# Mutating a minibinder against 4a-hydroxytetrahydrobiopterin dehydratase

The target is 4a-hydroxytetrahydrobiopterin dehydratase from Chytriomycetaceae. Its binding site comprises a helix, a short strand and neighboring loops, faced by helices 2 and 3 of an 80-residue minibinder.

Target sequence: MSAITALATSEKSTILAPLLAAGWKLQPKDSNTPKAKEALTKTFHFSDFNEAFGFMTRVAIAAEKADHHPEWFNVYNRVEVLLTTHDAGNSVSKRDVDLATKMEEFASTQRK

Starting binder: SFVERLIKAVEKLLKEEEIEEEDQQLVNRIKVLIRQIREIEDDDDDDDDDDEVREILVQALINLTKQLFKDDPEILEFLS

Predicted complex (target, then binder):
Amino acid sequence: MSAITALATSEKSTILAPLLAAGWKLQPKDSNTPKAKEALTKTFHFSDFNEAFGFMTRVAIAAEKADHHPEWFNVYNRVEVLLTTHDAGNSVSKRDVDLATKMEEFASTQRK
Amino acid sequence: SFVERLIKAVEKLLKEEEIEEEDQQLVNRIKVLIRQIREIEDDDDDDDDDDEVREILVQALINLTKQLFKDDPEILEFLS
């Protein structure tokens, strides 16, 4: 398995553009908070709990296959997601981009 | 500022140019980027960590706007 690395600065705008345009936000490392991490974040809203949990279930299966899991929180129809890669220096890596892309695919099939 | 001038230019293009129905998703994506940039600009917190995020968003905005108007050389030159 190749080393897990953060996205290169030169490729961030190109690789992240589809996700940013879909409503994902890039959280930067905070130089004033030593343990801060770079992350992709998004809050998803669905029509009810069944749709939110269905979304999370599909994501969970994909996350386990990829051996890469989100930090997330669910209340009723709302799912708050944070994606980051500890082994890439607490930065956004391709694994985060790939999982975020899967989340967009699954969300597109859920009722909102 | 340069960022605000860019945003206003893009918004003017979206308002004044004929945009095909098939491109409306791209228009919506451009609008999302504009909203994100403005949210950073509205934050009065003078945080240098936001500089990289702002640059990434601005470059994404330029790239998507060029994609929307890819068949219009006058607009592409204007965006250069």
């Amino acid at each position: 398995m190749s080393a897990i690395t953060a996205l290169a600065t030169s490729e961030k705008s190109t690789i992240l553009a589809p996700l940013l345009a879909a409503g994902w936000k890039l959280q930067p490392k905070d130089s004033n908070t030593p343990k801060a991490k770079e992350a992709l974040t998004k809050t998803f809203h669905f029509s009810d709990f069944n749709e939110a949990f269905g979304f999370m279930t599909r994501v969970a299966i994909a996350a386990e296959k990829a051996d890469h899991h989100p930090e997330w929180f669910n209340v009723y129809n709302r799912v708050e997601v944070l994606l980051t890669t500890h082994d890439a220096g607490n930065s956004v890596s391709k694994r985060d981009v790939d999982l975020a892309t899967k989340m967009e695919e699954f969300a597109s099939t859920q009722r909102k | 500022s340069f960022v605000e001038r860019l945003i206003k230019a893009v918004e003017k293009l979206l308002k004044e140019e004929e945009i095909e129905e098939e491109d409306q998703q791209l228009v919506n994506r451009i609008k999302v980027l504009i909203r994100q940039i403005r949210e950073i600009e509205d934050d009065d917190d003078d945080d240098d960590d936001d500089d990289e995020v702002r640059e990434i968003l601005v470059q994404a905005l330029i790239n998507l706007t060029k994609q929307l108007f890819k068949d219009d050389p006058e607009i592409l030159e204007f965006l250069s």

All structures and outcomes here are computed, and none has been tested experimentally. Each round mutates the working design, the best binder so far. Mutated residues belong to the binder, and their contact partners to the target.

## Q36R

Gln36, on helix 2, hydrogen-bonds to the backbone of target Leu20 and Trp24. What happens with arginine?

The mutation is predicted to be very harmful, and no reliable binding arrangement emerges. Arginine is probably too long to reproduce those bonds.

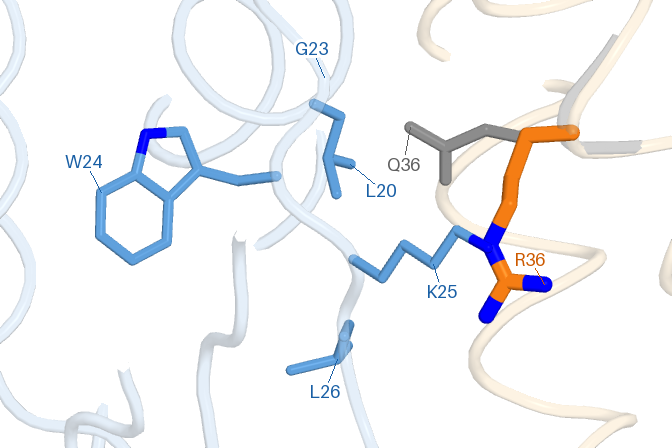
Q36R overlaid on the earlier pose, with the old side chain gray, the new one orange, and target residues, including Leu20 and Trp24, blue. These views use one predicted model apiece and draw its polar contacts as dashes; some don't hold up in repeat predictions, and the text doesn't count them.

## Q36N

Can asparagine replace Gln36 against the same backbone?

The variant is predicted to bind far worse, and its placement is uncertain. The amide remains, but one methylene shorter, it likely cannot reach its partners.

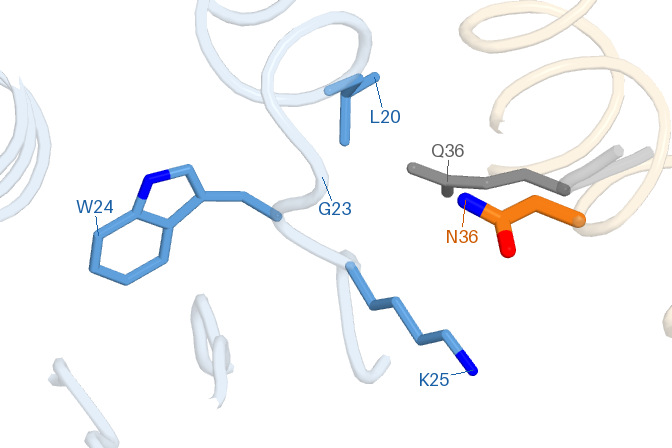
Q36N with target Leu20, Gly23, Trp24 and Lys25.

## V32L

Val32, on helix 2, rests against target Ala21. How does leucine fare?

The predicted effect is strongly negative, leaving no dependable model of the complex. A longer side chain may hold the helices apart.

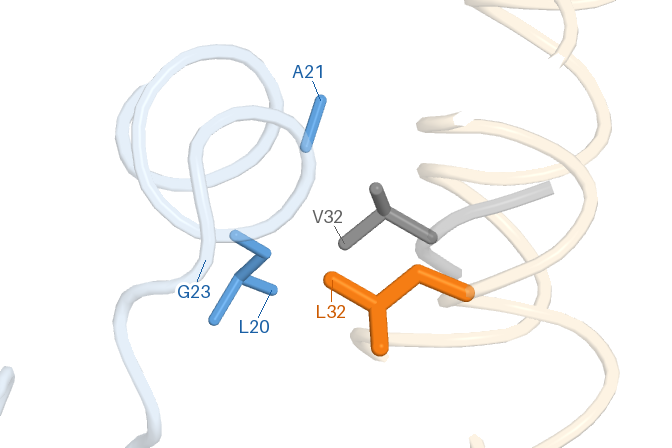
V32L with target Leu20, Ala21 and Gly23.

## V32F

What if phenylalanine takes Val32's place against Ala21?

This is expected to be a much weaker binder, again without a clear docking position. Both larger residues suggest that space here is tight.

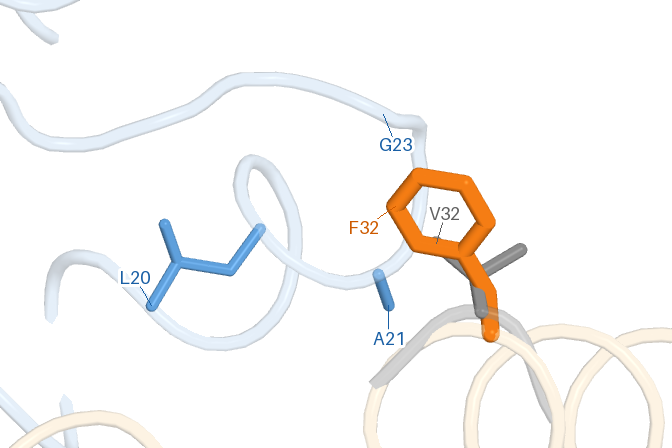
V32F beside target Leu20, Ala21 and Gly23.

## D49T

Asp49, on helix 3, lies against target Pro28, Lys29 and the like-charged Asp30, and hydrogen-bonds to Ser31's backbone. What does threonine do?

It is predicted to be harmful. Thr49 contacts only Asp30, so the lost bond and packing apparently outweigh any relief from repulsion.

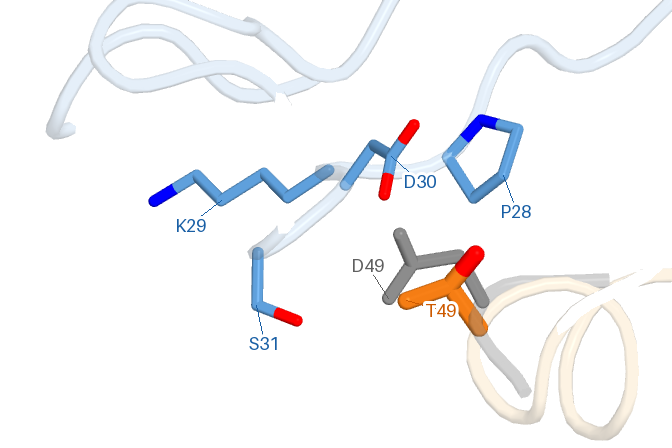
D49T with target Pro28, Lys29, Asp30 and Ser31.

## L64N

Leu64, on helix 3, only grazes target Ala21. Does asparagine change anything?

The variant is predicted to bind much more weakly and cannot be placed reliably. So faint a contact hardly explains this; leucine may support the binder's own fold.

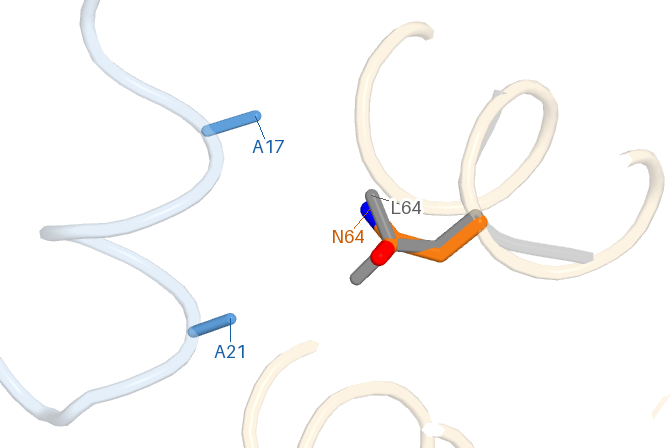
L64N overlaid on the earlier pose, with target Ala17 and Ala21.

## E52I

Glu52, on helix 3, forms a salt bridge with target Lys12 but sits near the acidic Glu38. How does isoleucine compare?

It is predicted to be very harmful, with no convincing complex. Isoleucine cannot pair with lysine, and that attraction probably matters more than the nearby repulsion.

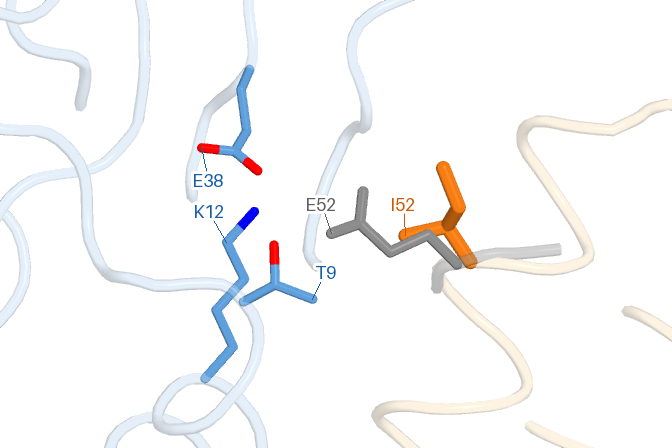
E52I with target Thr9, Lys12 and Glu38.

## R29F

Arg29, on helix 2, leans on target Ala21. What does an aromatic ring do here?

The predicted effect is strongly negative, and the binding geometry becomes uncertain. The contacts offer no clear reason, though a rigid ring may fit less easily than flexible arginine. The starting binder remains the working design.

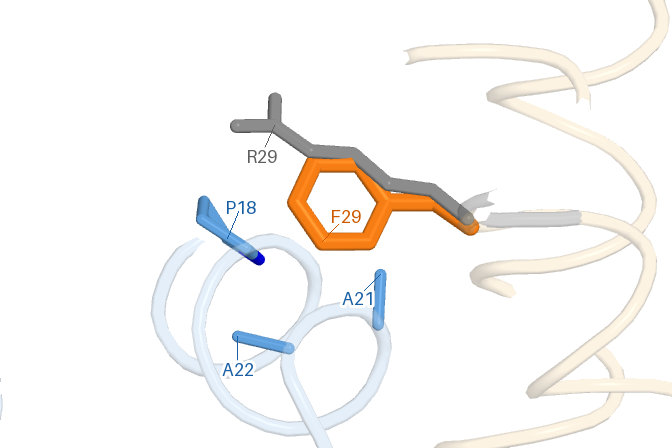
R29F overlaid on the earlier pose, with target Pro18, Ala21 and Ala22.

## N63Q

Asn63, on helix 3, brushes target Thr14. What follows from lengthening it to glutamine?

The variant is predicted to bind better and becomes the working design. Gln63 lightly touches Ser13, Thr14 and Ala17. Its reach may improve the fit along the target helix, although these contacts are thin evidence.

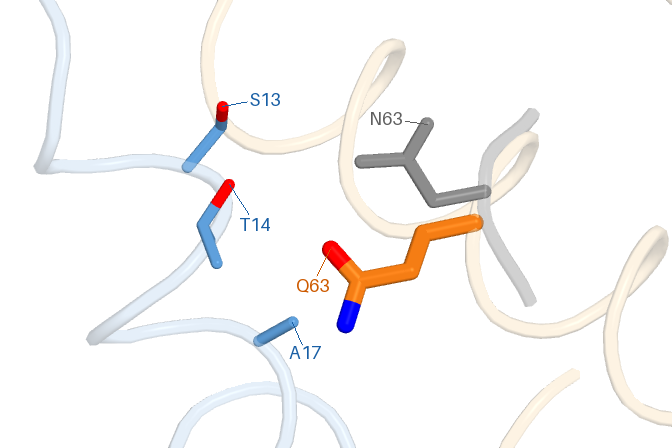
N63Q with target Ser13, Thr14 and Ala17.

## Q59G

Gln59, on helix 3, sits against target Ser13. What happens without its side chain?

The mutation is predicted to be helpful and joins N63Q in the working design. Gly59 scarcely meets Ser13, but binder Ile56 gains a backbone hydrogen bond to that serine, and binder Asp47 is no longer near target Asp30. Glycine usually destabilizes helices, yet here it may let Ser13 approach the binder's backbone.

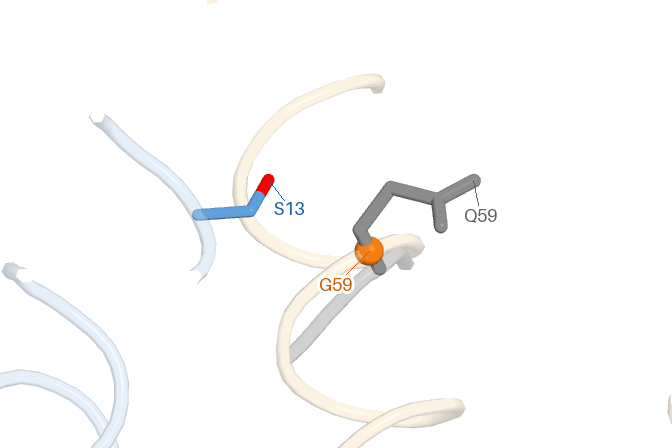
Q59G with target Ser13.

## D49V

Asp49 now touches target Pro28 and Asp30 and hydrogen-bonds to both the backbone and side chain of Ser31. How does valine do?

The variant is expected to be a weaker binder. Val49 keeps only Pro28, and binder Asp47 is again near the like-charged Asp30. As with threonine, losing the hold on Ser31 is the likely cost.

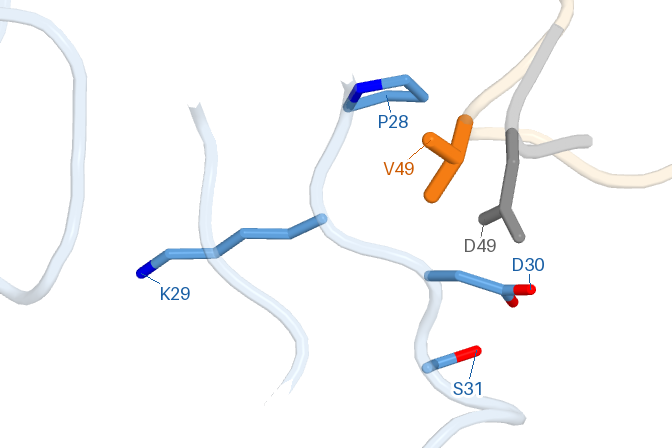
D49V beside target Pro28, Lys29, Asp30 and Ser31.

## L33V

Leu33, on helix 2, nestles against target Leu20 and Ala21. What does the smaller valine bring?

It is predicted to be harmless but no improvement, and is not kept. Val33 retains only Ala21, while binder Gln63 gains a hydrogen bond to target Thr14's backbone, perhaps offsetting the loss.

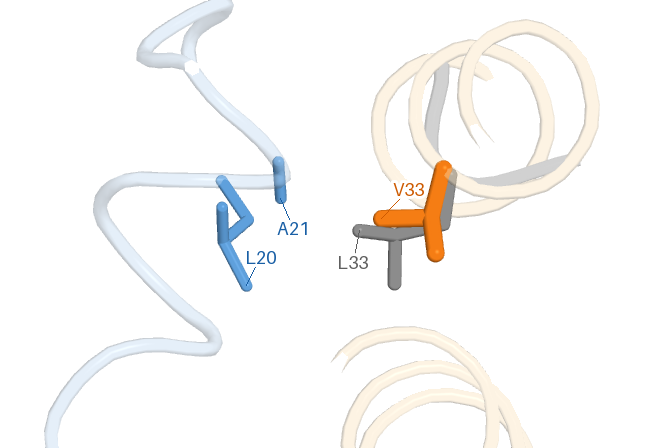
L33V with target Leu20 and Ala21.

## R29P

What if proline replaces Arg29 against target Ala21?

The predicted effect is roughly neutral, so arginine stays. Pro29 just skims Ala21, suggesting that neither arginine's charge nor its packing is essential, and that phenylalanine's problem is its bulky ring.

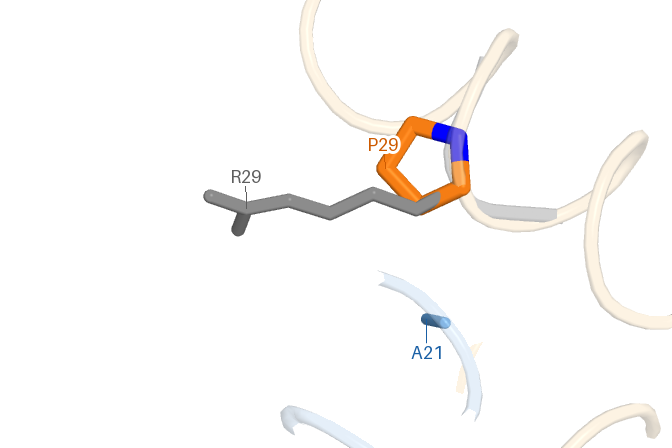
R29P with target Ala21.

## Q63V

Gln63 lightly meets target Ser13, Thr14 and Ala17. How does valine compare?

The variant is predicted to bind about equally well, and glutamine stays. Val63 grazes Thr14 and Ala17, while binder Leu64 settles against Ala17. The amide seems dispensable, possibly because this packing compensates.

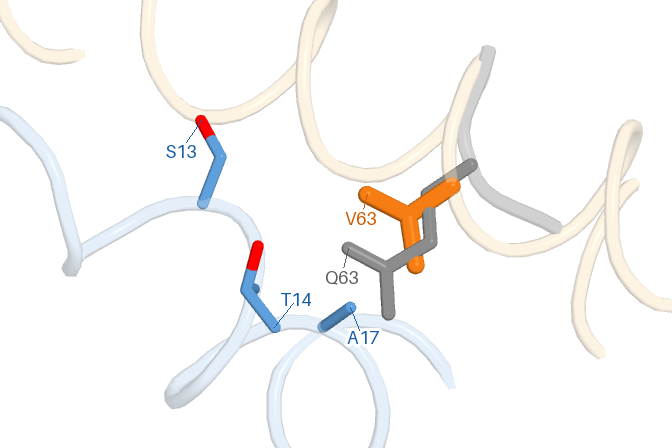
Q63V beside target Ser13, Thr14 and Ala17.

## L64H

Leu64 now makes glancing contact with target Ala17 and Ala21. What does histidine do?

The variant is predicted to bind far worse. His64 presses more closely on both alanines, and binder Asp47 returns to the vicinity of target Asp30. Taken with asparagine, this suggests that hydrophobic character matters more here than added contact.

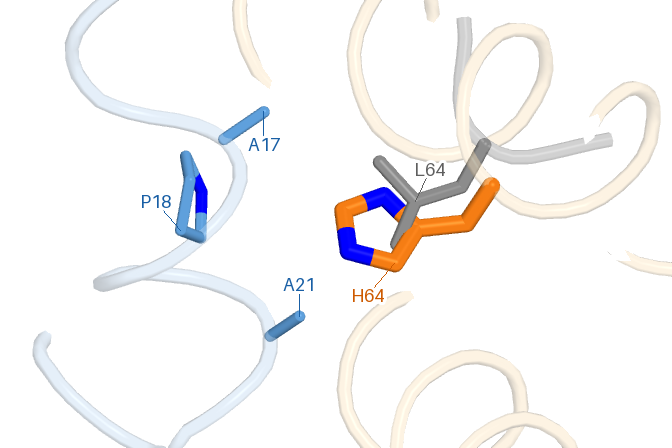
L64H with target Ala17, Pro18 and Ala21.

## V53L

Val53, on helix 3, fits against target Leu26 and Pro28. What comes of leucine's extra carbon?

The mutation is predicted to be very harmful. Leu53 keeps Leu26 but loses Pro28, so compact valine probably matches this surface better.

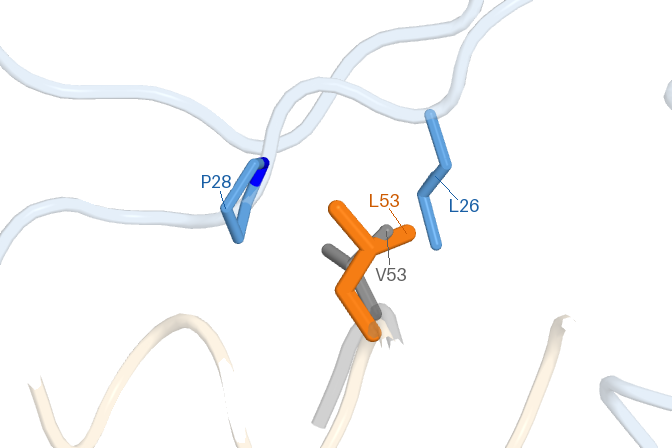
V53L with target Leu26 and Pro28.

## The resulting design and what the target favors

The best design is N63Q+Q59G. It is predicted to bind far better than the starting binder, with a confidently modelled interface.

Final binder: SFVERLIKAVEKLLKEEEIEEEDQQLVNRIKVLIRQIREIEDDDDDDDDDDEVREILVGALIQLTKQLFKDDPEILEFLS

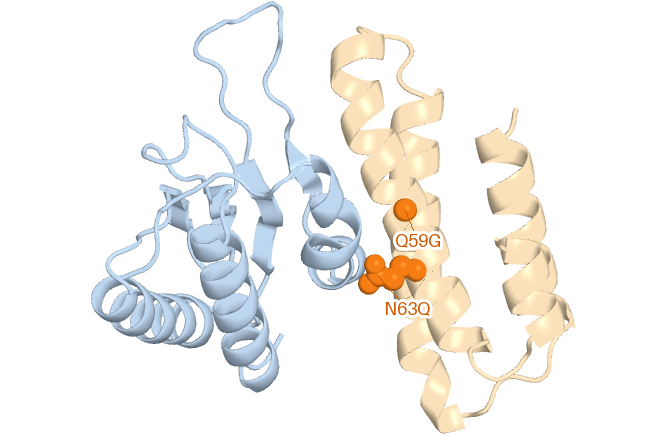
The final complex, with the target pale blue, the binder pale orange, and the N63Q+Q59G changes as orange spheres.

The predictions favor three polar anchors on the binder: Gln36 reaching the backbone of target Leu20 and Trp24, Asp49 bonding to Ser31, and Glu52 pairing with Lys12. Both acidic residues fare better than their uncharged replacements, despite nearby negative charges.

For packing, they favor compact Val32 against target Ala21, Val53 against Leu26 and Pro28, and hydrophobic leucine at binder position 64. Binder Glu39, Ile56, Leu57 and Ala60 also contact the target, but their alternatives are untested. Near target Ser13, glycine is preferred to glutamine at binder position 59, and glutamine or valine suits 63. Binder position 33 tolerates valine, and 29 tolerates proline.

The predictions disfavor larger side chains at binder positions 32 and 53, phenylalanine at 29, polar residues at 64, and a longer or shorter substitute for Gln36.